Interviewer: The target is a bacterial plasmid stabilization system protein, with this sequence: MDYKIIWSPEALEDIDAIGEYIARDSAFYAESTVNKIYETPQSLIHFPKSGRVVPEIGDAAIRELYVFQYRLIYEIKGKEIYILTVIHGKRLLDKDQI

The starting nanobody, numbered sequentially along its chain, is: QVQLQESGGGLVQAGGSLRLSCAASGRRFSLIATGWFRQAPGKEREFVAAIRRIGGSTYDADSVKGRFAISRDNAKNTVYLQMNSLKPEDTAVYYCAATYKGPSNYGESEFEYWGQGTQVTVSS

Co-folded model of the target and the binder:
Amino acid sequence: MDYKIIWSPEALEDIDAIGEYIARDSAFYAESTVNKIYETPQSLIHFPKSGRVVPEIGDAAIRELYVFQYRLIYEIKGKEIYILTVIHGKRLLDKDQI
Amino acid sequence: QVQLQESGGGLVQAGGSLRLSCAASGRRFSLIATGWFRQAPGKEREFVAAIRRIGGSTYDADSVKGRFAISRDNAKNTVYLQMNSLKPEDTAVYYCAATYKGPSNYGESEFEYWGQGTQVTVSS
């Protein structure tokens, strides 16, 4: 059973902010990091529940994968996986953000 | 906003090669697909090739398969269209196009941002 990955506008803004921040020091690392953020959730197409339930939320449909120091937050909705936001690993997800 | 700048067009003899470049600025890290369209005089704009950020997969129109190759230089944040074995029928204005969405059929309506275009002229 294959799911479809959908990137929210907020997650895309997060990726731009991450990429531009890193690019101030290294264009190479900015591209590598951004590509890894895009690549990591591809496994969810086959294994949608492989991410950890976001502990501060506690909703089985709202899960996370770690990519370097970032938390990639996603929601399972039917056969679609919505990438909701990408936040630094030290940040707690605010329920109002989702 | 994304801005796209094409370069590398010009006049070339049939059988020759050109490499087109498309540099993106602005919100460039969120672009999921970048590609090329072309419009010959008196014809509708047609898809040429596209490359996705995820997996680096490429798609080519049948009319250019084996002759054109799309690629990305991550360090330069630039997408290239290598055009080999050029024919007079390849003469067109070539447009770079990009989207935040995952295009399903690579129709021009799925691309949100467009460059100004660069002229490629292939003489016999």
């Amino acid at each position: 059973m294959d799911y479809k990955i959908i990137w929210s506008p907020e997650a895309l803004e997060d990726i731009d902010a991450i990429g531009e921040y890193i690019a101030r020091d290294s264009a190479f690392y900015a591209e590598s990091t951004v590509n890894k953020i895009y690549e990591t959730p591809q496994s969810l197409i086959h294994f949608p529940k492989s991410g950890r339930v976001v502990p501060e939320i506690g909703d089985a449909a709202i899960r996370e994968l770690y990519v370097f120091q970032y938390r990639l937050i996603y929601e399972i909705k039917g056969k679609e996986i919505y990438i909701l936001t990408v936040i630094h690993g030290k940040r707690l997800l605010d329920k109002d953000q989702i | 906003q994304v801005q796209l700048q094409e370069s590398g067009g010009g006049l070339v003899q049939a059988g020759g090669s050109l490499r087109l470049s498309c540099a993106a600025s602005g919100r460039r890290f969120s672009l999921i697909a970048t590609g090329w369209f072309r419009q010959a005089p008196g014809k509708e704009r047609e898809f040429v090739a596209a490359i996705r950020r995820i997996g680096g997969s490429t798609y080519d129109a049948d009319s250019v398969k084996g002759r054109f190759a799309i690629s990305r230089d991550n360090a330069k944040n630039t997408v290239y269209l290598q055009m080999n074995s050029l024919k007079p029928e390849d003469t067109a204005v070539y447009y770079c196009a990009a989207t935040y969405k995952g295009p399903s059929n690579y129709g021009e309506s799925e691309f949100e941002y467009w460059g100004q275009g660069t002229q490629v002229t292939v003489s016999s």

Designer: Every structure and outcome here reflects how a prediction model sees the interface, and none is a laboratory measurement.

Interviewer: The first candidate makes F29L, L31I and I32L in the binder's CDR1 loop. How does it fare?

Designer: It ranks far lower than the start, with no reliable pose. Binder Phe29 originally lies against target Asp16, Gly19, Glu20, Ala30, Glu31 and Val34, while binder Ile32 rests on target Tyr38 and Leu31 only grazes it. Leucine may fill the ring's broad site poorly, but the three effects cannot be separated.

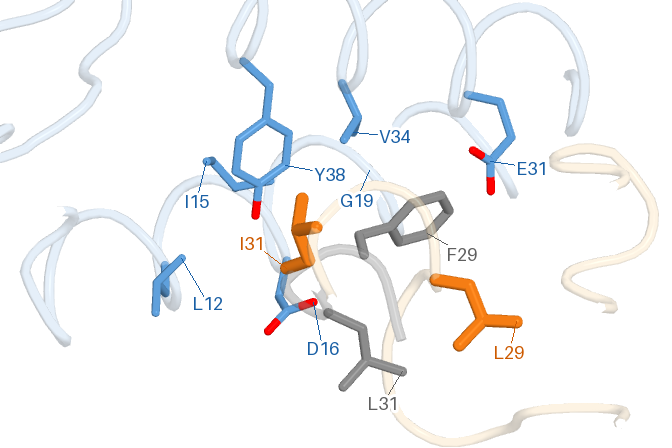
F29L and L31I are overlaid on the earlier pose near target Asp16, Val34 and Tyr38, with old side chains gray, new ones orange and target residues blue. Each close-up shows one of several predicted models, with close polar atoms joined by dashes; the discussion ignores those that don't recur across predictions.

Interviewer: What about G55D in CDR2 with Y100K in CDR3?

Designer: The modelled interface improves, and both enter the running best. Binder Tyr100 leaned on target Leu12, whereas the positive Lys100 forms a salt bridge with target Asp16. The bridge to target Glu20 also passes from binder Arg28 to Arg27. Position 55 has no stable contact before or after, so lysine seems the likelier contributor, though it is not isolated.

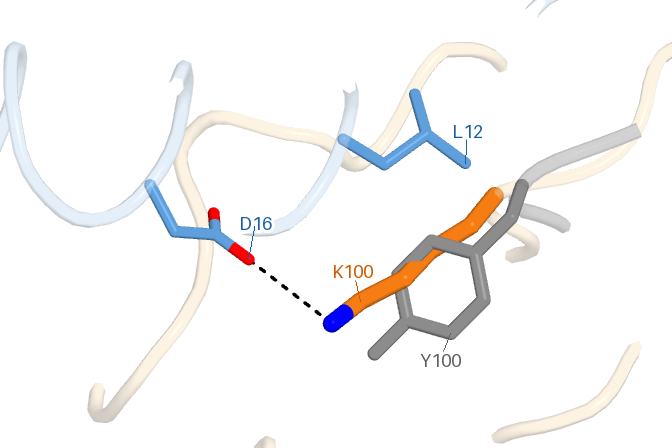
Y100K is shown beside target Leu12 and Asp16.

Interviewer: Next come I32L, K100Y and P103L.

Designer: This candidate ranks far below the running best and cannot be placed with confidence. It removes the lysine that pairs with target Asp16 and reshapes the side chain on target Tyr38. Binder Pro103 had no lasting contact, although proline could help shape CDR3. Any of these might matter.

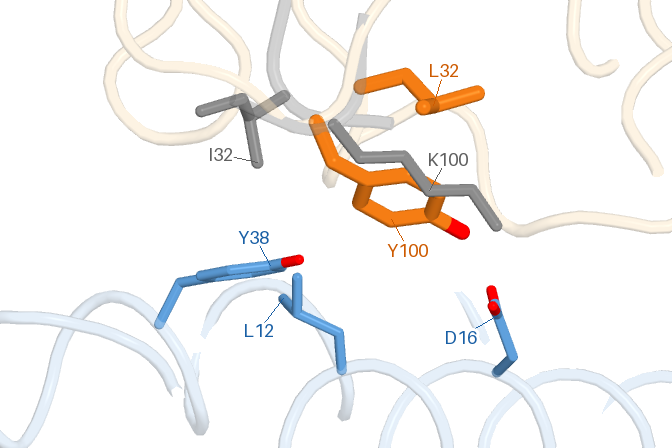
K100Y and I32L are overlaid on the earlier pose near target Leu12, Asp16 and Tyr38.

Interviewer: And I32V, I54G and K100F?

Designer: They are predicted to weaken binding greatly, leaving no dependable pose. Binder Ile32 and Ile54 both lay against target Tyr38, so shrinking them probably strips hydrophobic cover from that ring. Phenylalanine, being uncharged, also cannot replace lysine's salt bridge to target Asp16.

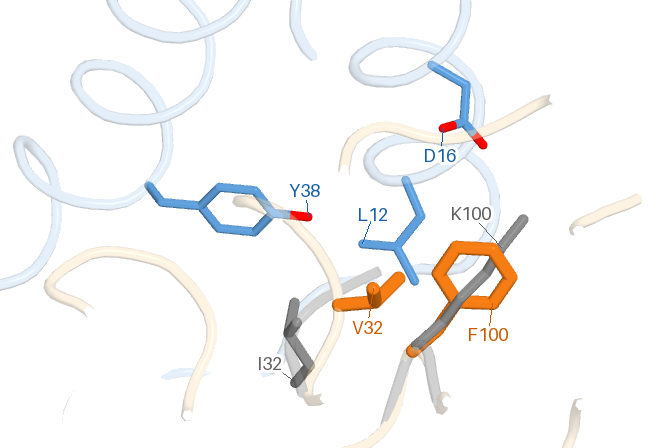
K100F and I32V are superimposed on the earlier pose by target Leu12, Asp16 and Tyr38.

Interviewer: What happens with K100Y and G102Q, both in CDR3?

Designer: The design ranks lower. Binder Tyr100 only brushes target Leu12, lysine's bridge to target Asp16 is gone, and target Glu20 pairs with binder Arg28 again instead of Arg27. Neither glycine nor glutamine at 102 holds a contact, which supports the idea that the charge at 100 is useful.

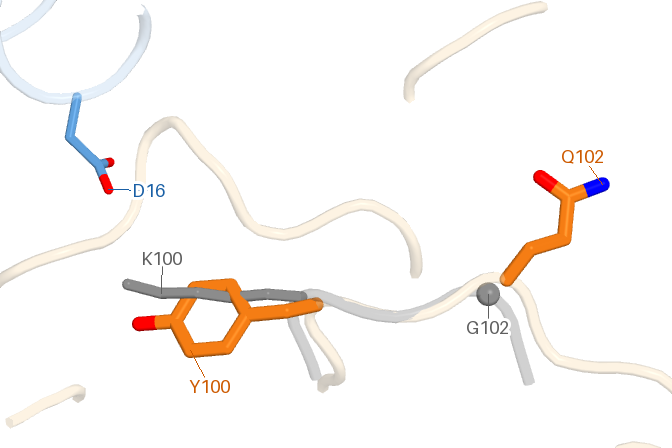
K100Y and G102Q appear with target Asp16.

Interviewer: How about F29Y, I54D and G102R, one in each loop?

Designer: That ranks higher, and all three carry forward. Binder Tyr29 occupies much the same site as phenylalanine, trading target Ala23 for Glu31 and adding a backbone hydrogen bond to target Tyr38. Binder Asp54 exchanges isoleucine's packing on that tyrosine for a backbone hydrogen bond to target Gln42. Binder Arg102 sits near target Lys4, a meeting of like charges with no obvious benefit. No single substitution can take the credit.

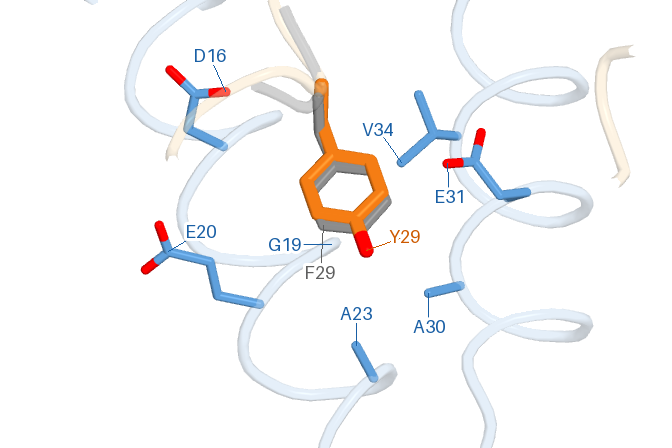
F29Y is shown among target Asp16, Gly19, Glu20, Ala23, Ala30, Glu31 and Val34.

Interviewer: What do Y29F and I32L do together?

Designer: The modelled interface deteriorates sharply, and the binder's placement becomes uncertain. Phenylalanine at 29 supported a pose in earlier designs, so suspicion falls on binder position 32, which rested on target Tyr38. Leucine branches farther from the backbone than isoleucine and may fit differently, but that is an inference.

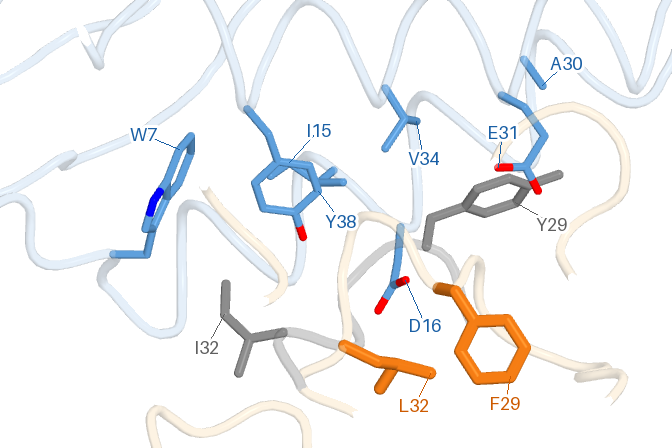
Y29F and I32L are overlaid on the earlier pose near target Trp7, Ile15, Val34 and Tyr38.

Interviewer: And S30L with L31M, in CDR1?

Designer: The pair is predicted to weaken binding. Binder Ser30 made side-chain and backbone hydrogen bonds with target Asp16. Leucine lies against target Leu12 and Asp16 and gains a backbone bond to Tyr38, but has no hydroxyl to offer the acid, which may be the cost. Binder Met31 skims target Tyr38 as leucine did. Elsewhere, binder Arg27 cedes target Glu20 to Arg28, and binder Tyr29 loses target Ile15.

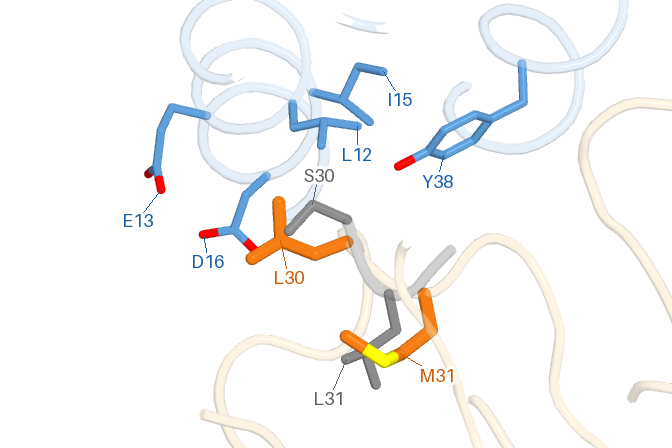
S30L and L31M appear beside target Leu12, Asp16 and Tyr38.

Interviewer: What does D54Y do alone?

Designer: It ranks far lower, with no convincing pose. Binder Asp54 made a backbone hydrogen bond to target Gln42. Tyrosine could in principle keep such a bond, so I suspect its bulk, or the loss of the negative charge, disturbs how CDR2 sits.

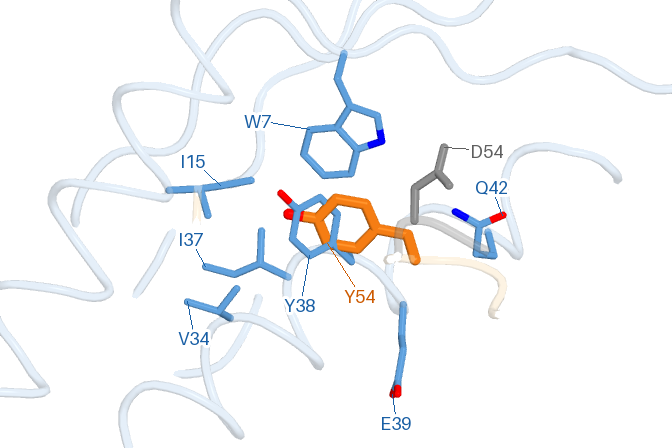
D54Y is superimposed on the earlier pose near target Trp7, Tyr38 and Gln42.

Interviewer: The next candidate carries Y29R and R53Q.

Designer: Predicted binding weakens greatly, and no clear pose emerges. Arginine at 29 puts a flexible, charged chain where a ring lay against target Ile15, Ala30 and Val34. In CDR2, binder Arg53 bridged to target Glu31, hydrogen-bonded to Asn35 and leaned on Tyr38, and the shorter, neutral glutamine cannot supply that salt bridge. Either loss could be responsible.

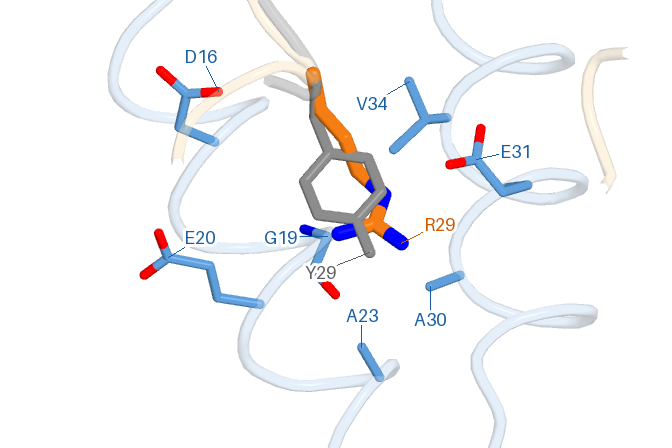
Y29R is overlaid on the earlier pose among target Gly19, Glu20, Ala30 and Val34.

Interviewer: How do Y29D and I32V compare with the running best?

Designer: They rank far below it, without a trustworthy pose. Aspartate removes the binder's ring and would bring a negative charge near target Asp16 and Glu20, where repulsion is plausible. Valine also shortens the side chain that reached target Tyr38.

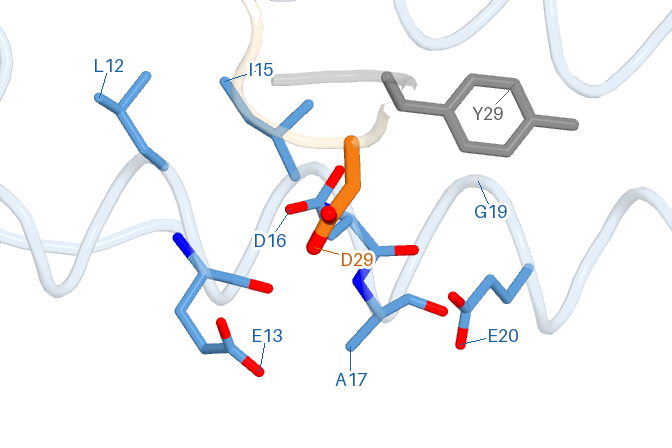
Y29D is placed on the earlier pose by target Ile15, Asp16 and Glu20.

Interviewer: What about Y29N with R53I?

Designer: The modelled interface deteriorates severely, to the point that the pose is unresolved. Asparagine is small and polar, probably a poor substitute for the ring's broad surface. Isoleucine at binder position 53 can reproduce neither arginine's salt bridge to target Glu31 nor its hydrogen bond to target Asn35.

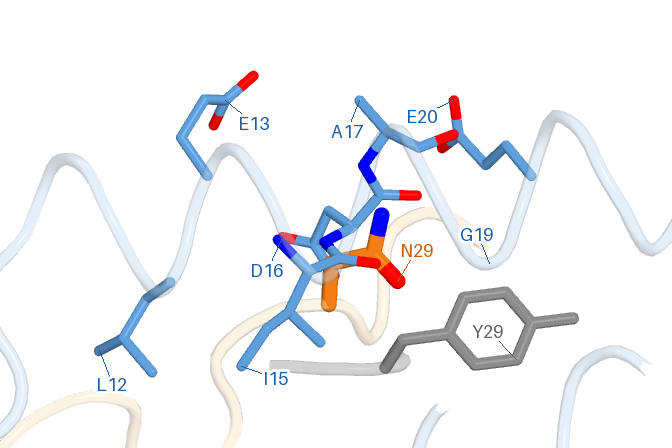
Y29N is overlaid on the earlier pose near target Ile15, Asp16, Gly19 and Glu20.

Interviewer: And Y29L by itself?

Designer: It ranks far lower and has no reliable pose either. This isolates binder position 29 and shows that being hydrophobic is not enough. Target Gly19 and Ala30 have little side-chain bulk, so they probably leave a shallow helical surface that a flat ring covers better than a branched chain.

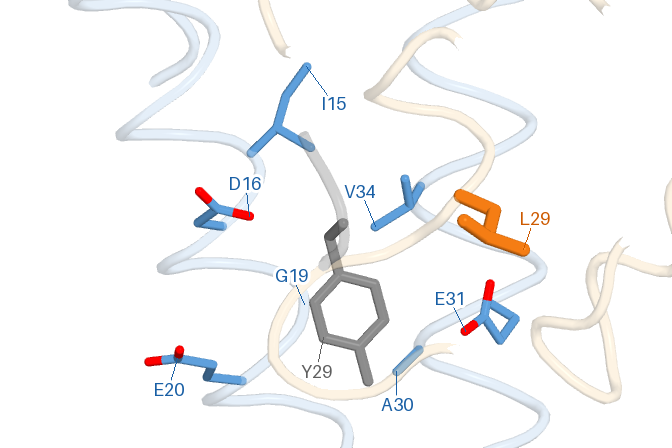
Y29L is superimposed on the earlier pose among target Ile15, Gly19, Ala30 and Val34.

Interviewer: What comes of R28H, in CDR1?

Designer: It ranks far higher and becomes the running best. Binder Arg28 had a salt bridge with target Glu31, while histidine only grazes target Asp16 and Glu31. Binder Tyr29 gains packing on target Asp16, but binder Ile32 leaves target Tyr38, and binder framework Ala75 leaves target Phe28. These contacts do not explain so large a gain. Perhaps the shorter side chain lets the loop settle better.

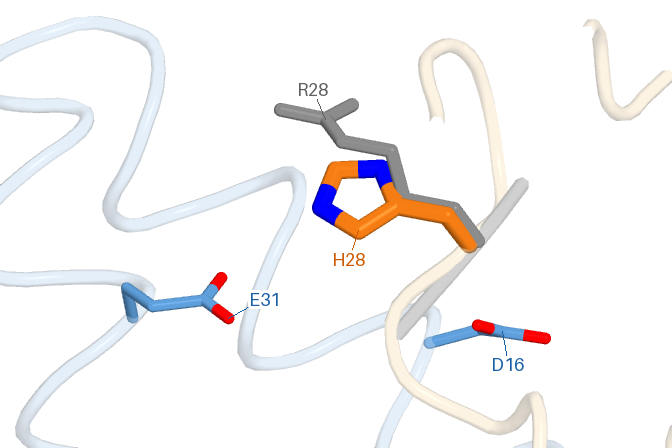
R28H is shown with target Asp16 and Glu31.

Interviewer: Next are Y29F, L31I and D54V.

Designer: Together they are predicted to weaken binding substantially, though a pose remains. Binder Phe29 keeps most of tyrosine's contacts, and position 31 still just brushes target Tyr38. Binder Val54 stays on that tyrosine but lacks aspartate's packing on target Trp7 and backbone bond to Gln42. Binder Ile32 also loses target Trp7, and binder Arg102 is no longer near target Lys4. The losses around Trp7 may matter, but no substitution is isolated.

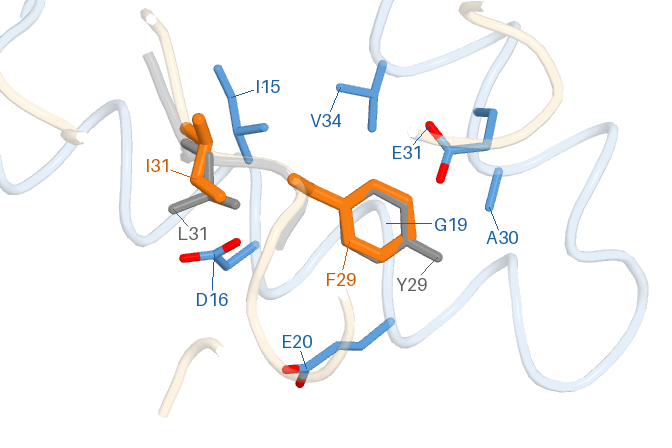
Y29F and L31I appear with target Ile15, Asp16, Glu20 and Val34.

Interviewer: How does the combination of Y29W, D54T and K100N fare?

Designer: It ranks far lower. The larger binder Trp29 reaches target Ala23 but loses Ile15 and Asp16, and its backbone bonding moves from target Asp16 and Tyr38 to Glu31. Binder Thr54 preserves aspartate's contacts. Binder Asn100 loses the bridge to target Asp16, although binder Arg27 gains one there. The shifted ring and missing lysine are both plausible causes.

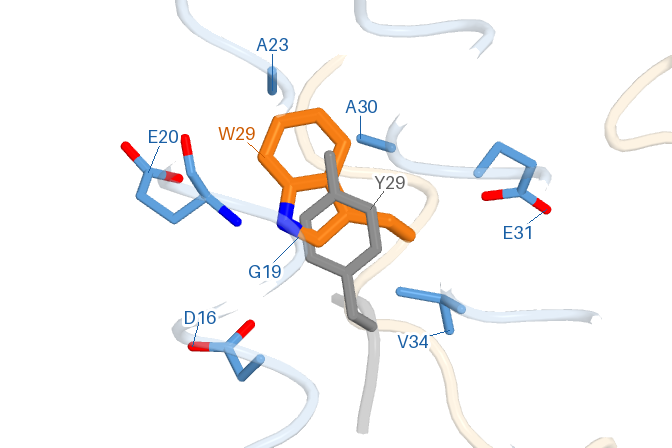
Y29W is shown among target Asp16, Gly19, Ala23, Glu31 and Val34.

Interviewer: And R27H with Y29E?

Designer: The modelled interface deteriorates badly, leaving no credible pose. Binder Arg27 lay along target Asp16 and Glu20 and formed a salt bridge with the latter, which a mostly neutral histidine is unlikely to keep. Glutamate at 29 replaces the ring with a negative charge facing those same acids.

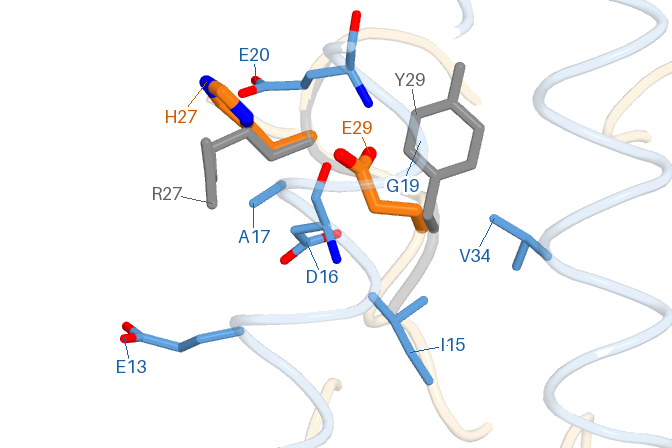
Y29E and R27H are overlaid on the earlier pose near target Glu13, Asp16 and Glu20.

Interviewer: What does R102K do in CDR3?

Designer: It ranks far lower, despite keeping the charge. Binder Arg102 sat close to target Lys4, and lysine makes only glancing contact with target Lys4 and Ile5. Binder Ile32 loses target Trp7, and binder framework Asn74 loses its backbone bond to target Asn35. The local contacts do not explain arginine's advantage, but those other losses suggest that the binder shifts.

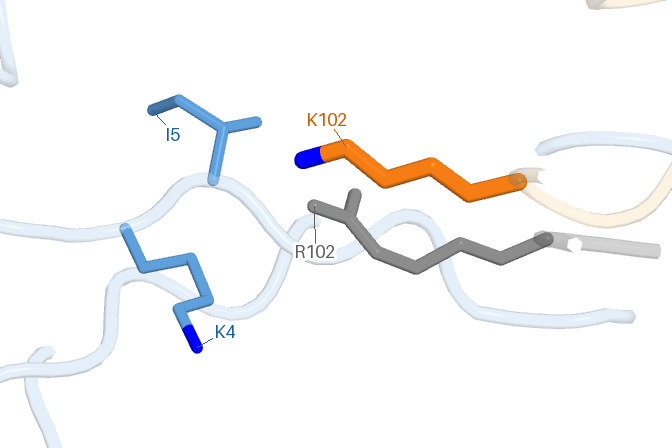
R102K appears beside target Lys4 and Ile5.

Interviewer: And D54E in CDR2?

Designer: That substitution is predicted to weaken binding, so aspartate stays. Binder Glu54 retains the contact with target Trp7 and the backbone bond to Gln42, but no longer lies against Tyr38. With the charge unchanged, the extra length is the likely problem.

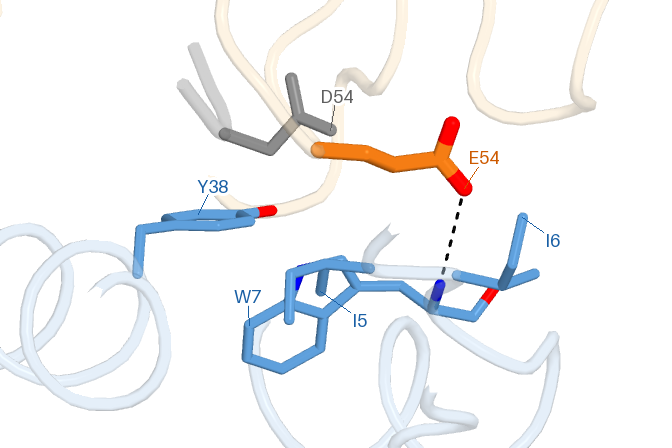
D54E is shown with target Ile5, Ile6, Trp7 and Tyr38.

Interviewer: Which design is best overall?

Designer: The one carrying R28H, F29Y, I54D, G55D, Y100K and G102R. It ranks far higher than the start and has a confidently predicted interface. Its sequence is: QVQLQESGGGLVQAGGSLRLSCAASGRHYSLIATGWFRQAPGKEREFVAAIRRDDGSTYDADSVKGRFAISRDNAKNTVYLQMNSLKPEDTAVYYCAATKKRPSNYGESEFEYWGQGTQVTVSS

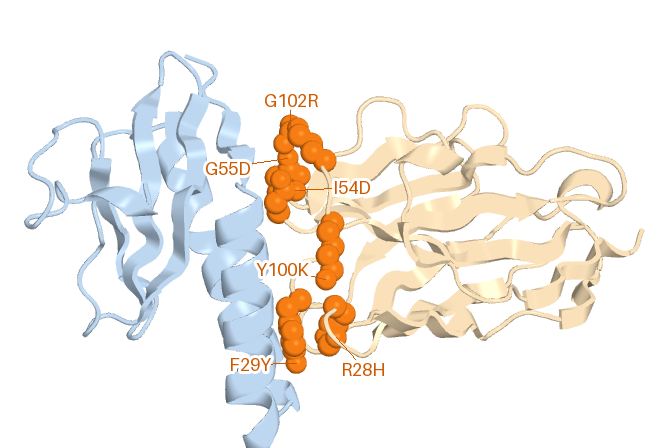
The whole final complex is shown with the target pale blue, the binder pale orange and side chains that differ from the start as orange spheres.

Interviewer: So what does this target want from a binder?

Designer: The predictions favor an aromatic ring at binder position 29, tyrosine in the best design, spread over target Ile15, Gly19, Ala30 and Val34. Around it, they favor partners for the target's acids: binder Arg27 for Glu20, binder Ser30 and Lys100 for Asp16, and binder Arg53 for Glu31. Binder Ile32 and a compact Asp54 meet target Trp7, with Asp54 also reaching target Tyr38 and Gln42. Single substitutions support binder His28 over arginine and Arg102 over lysine, though the contacts leave the reasons unclear.

On the binder, the predictions disfavor non-aromatic residues at 29 and the larger glutamate or tyrosine at 54. Tryptophan at 29 and replacements of Arg27, Ser30, Ile32, Arg53 or Lys100 also look best avoided, although that evidence comes only from combined substitutions.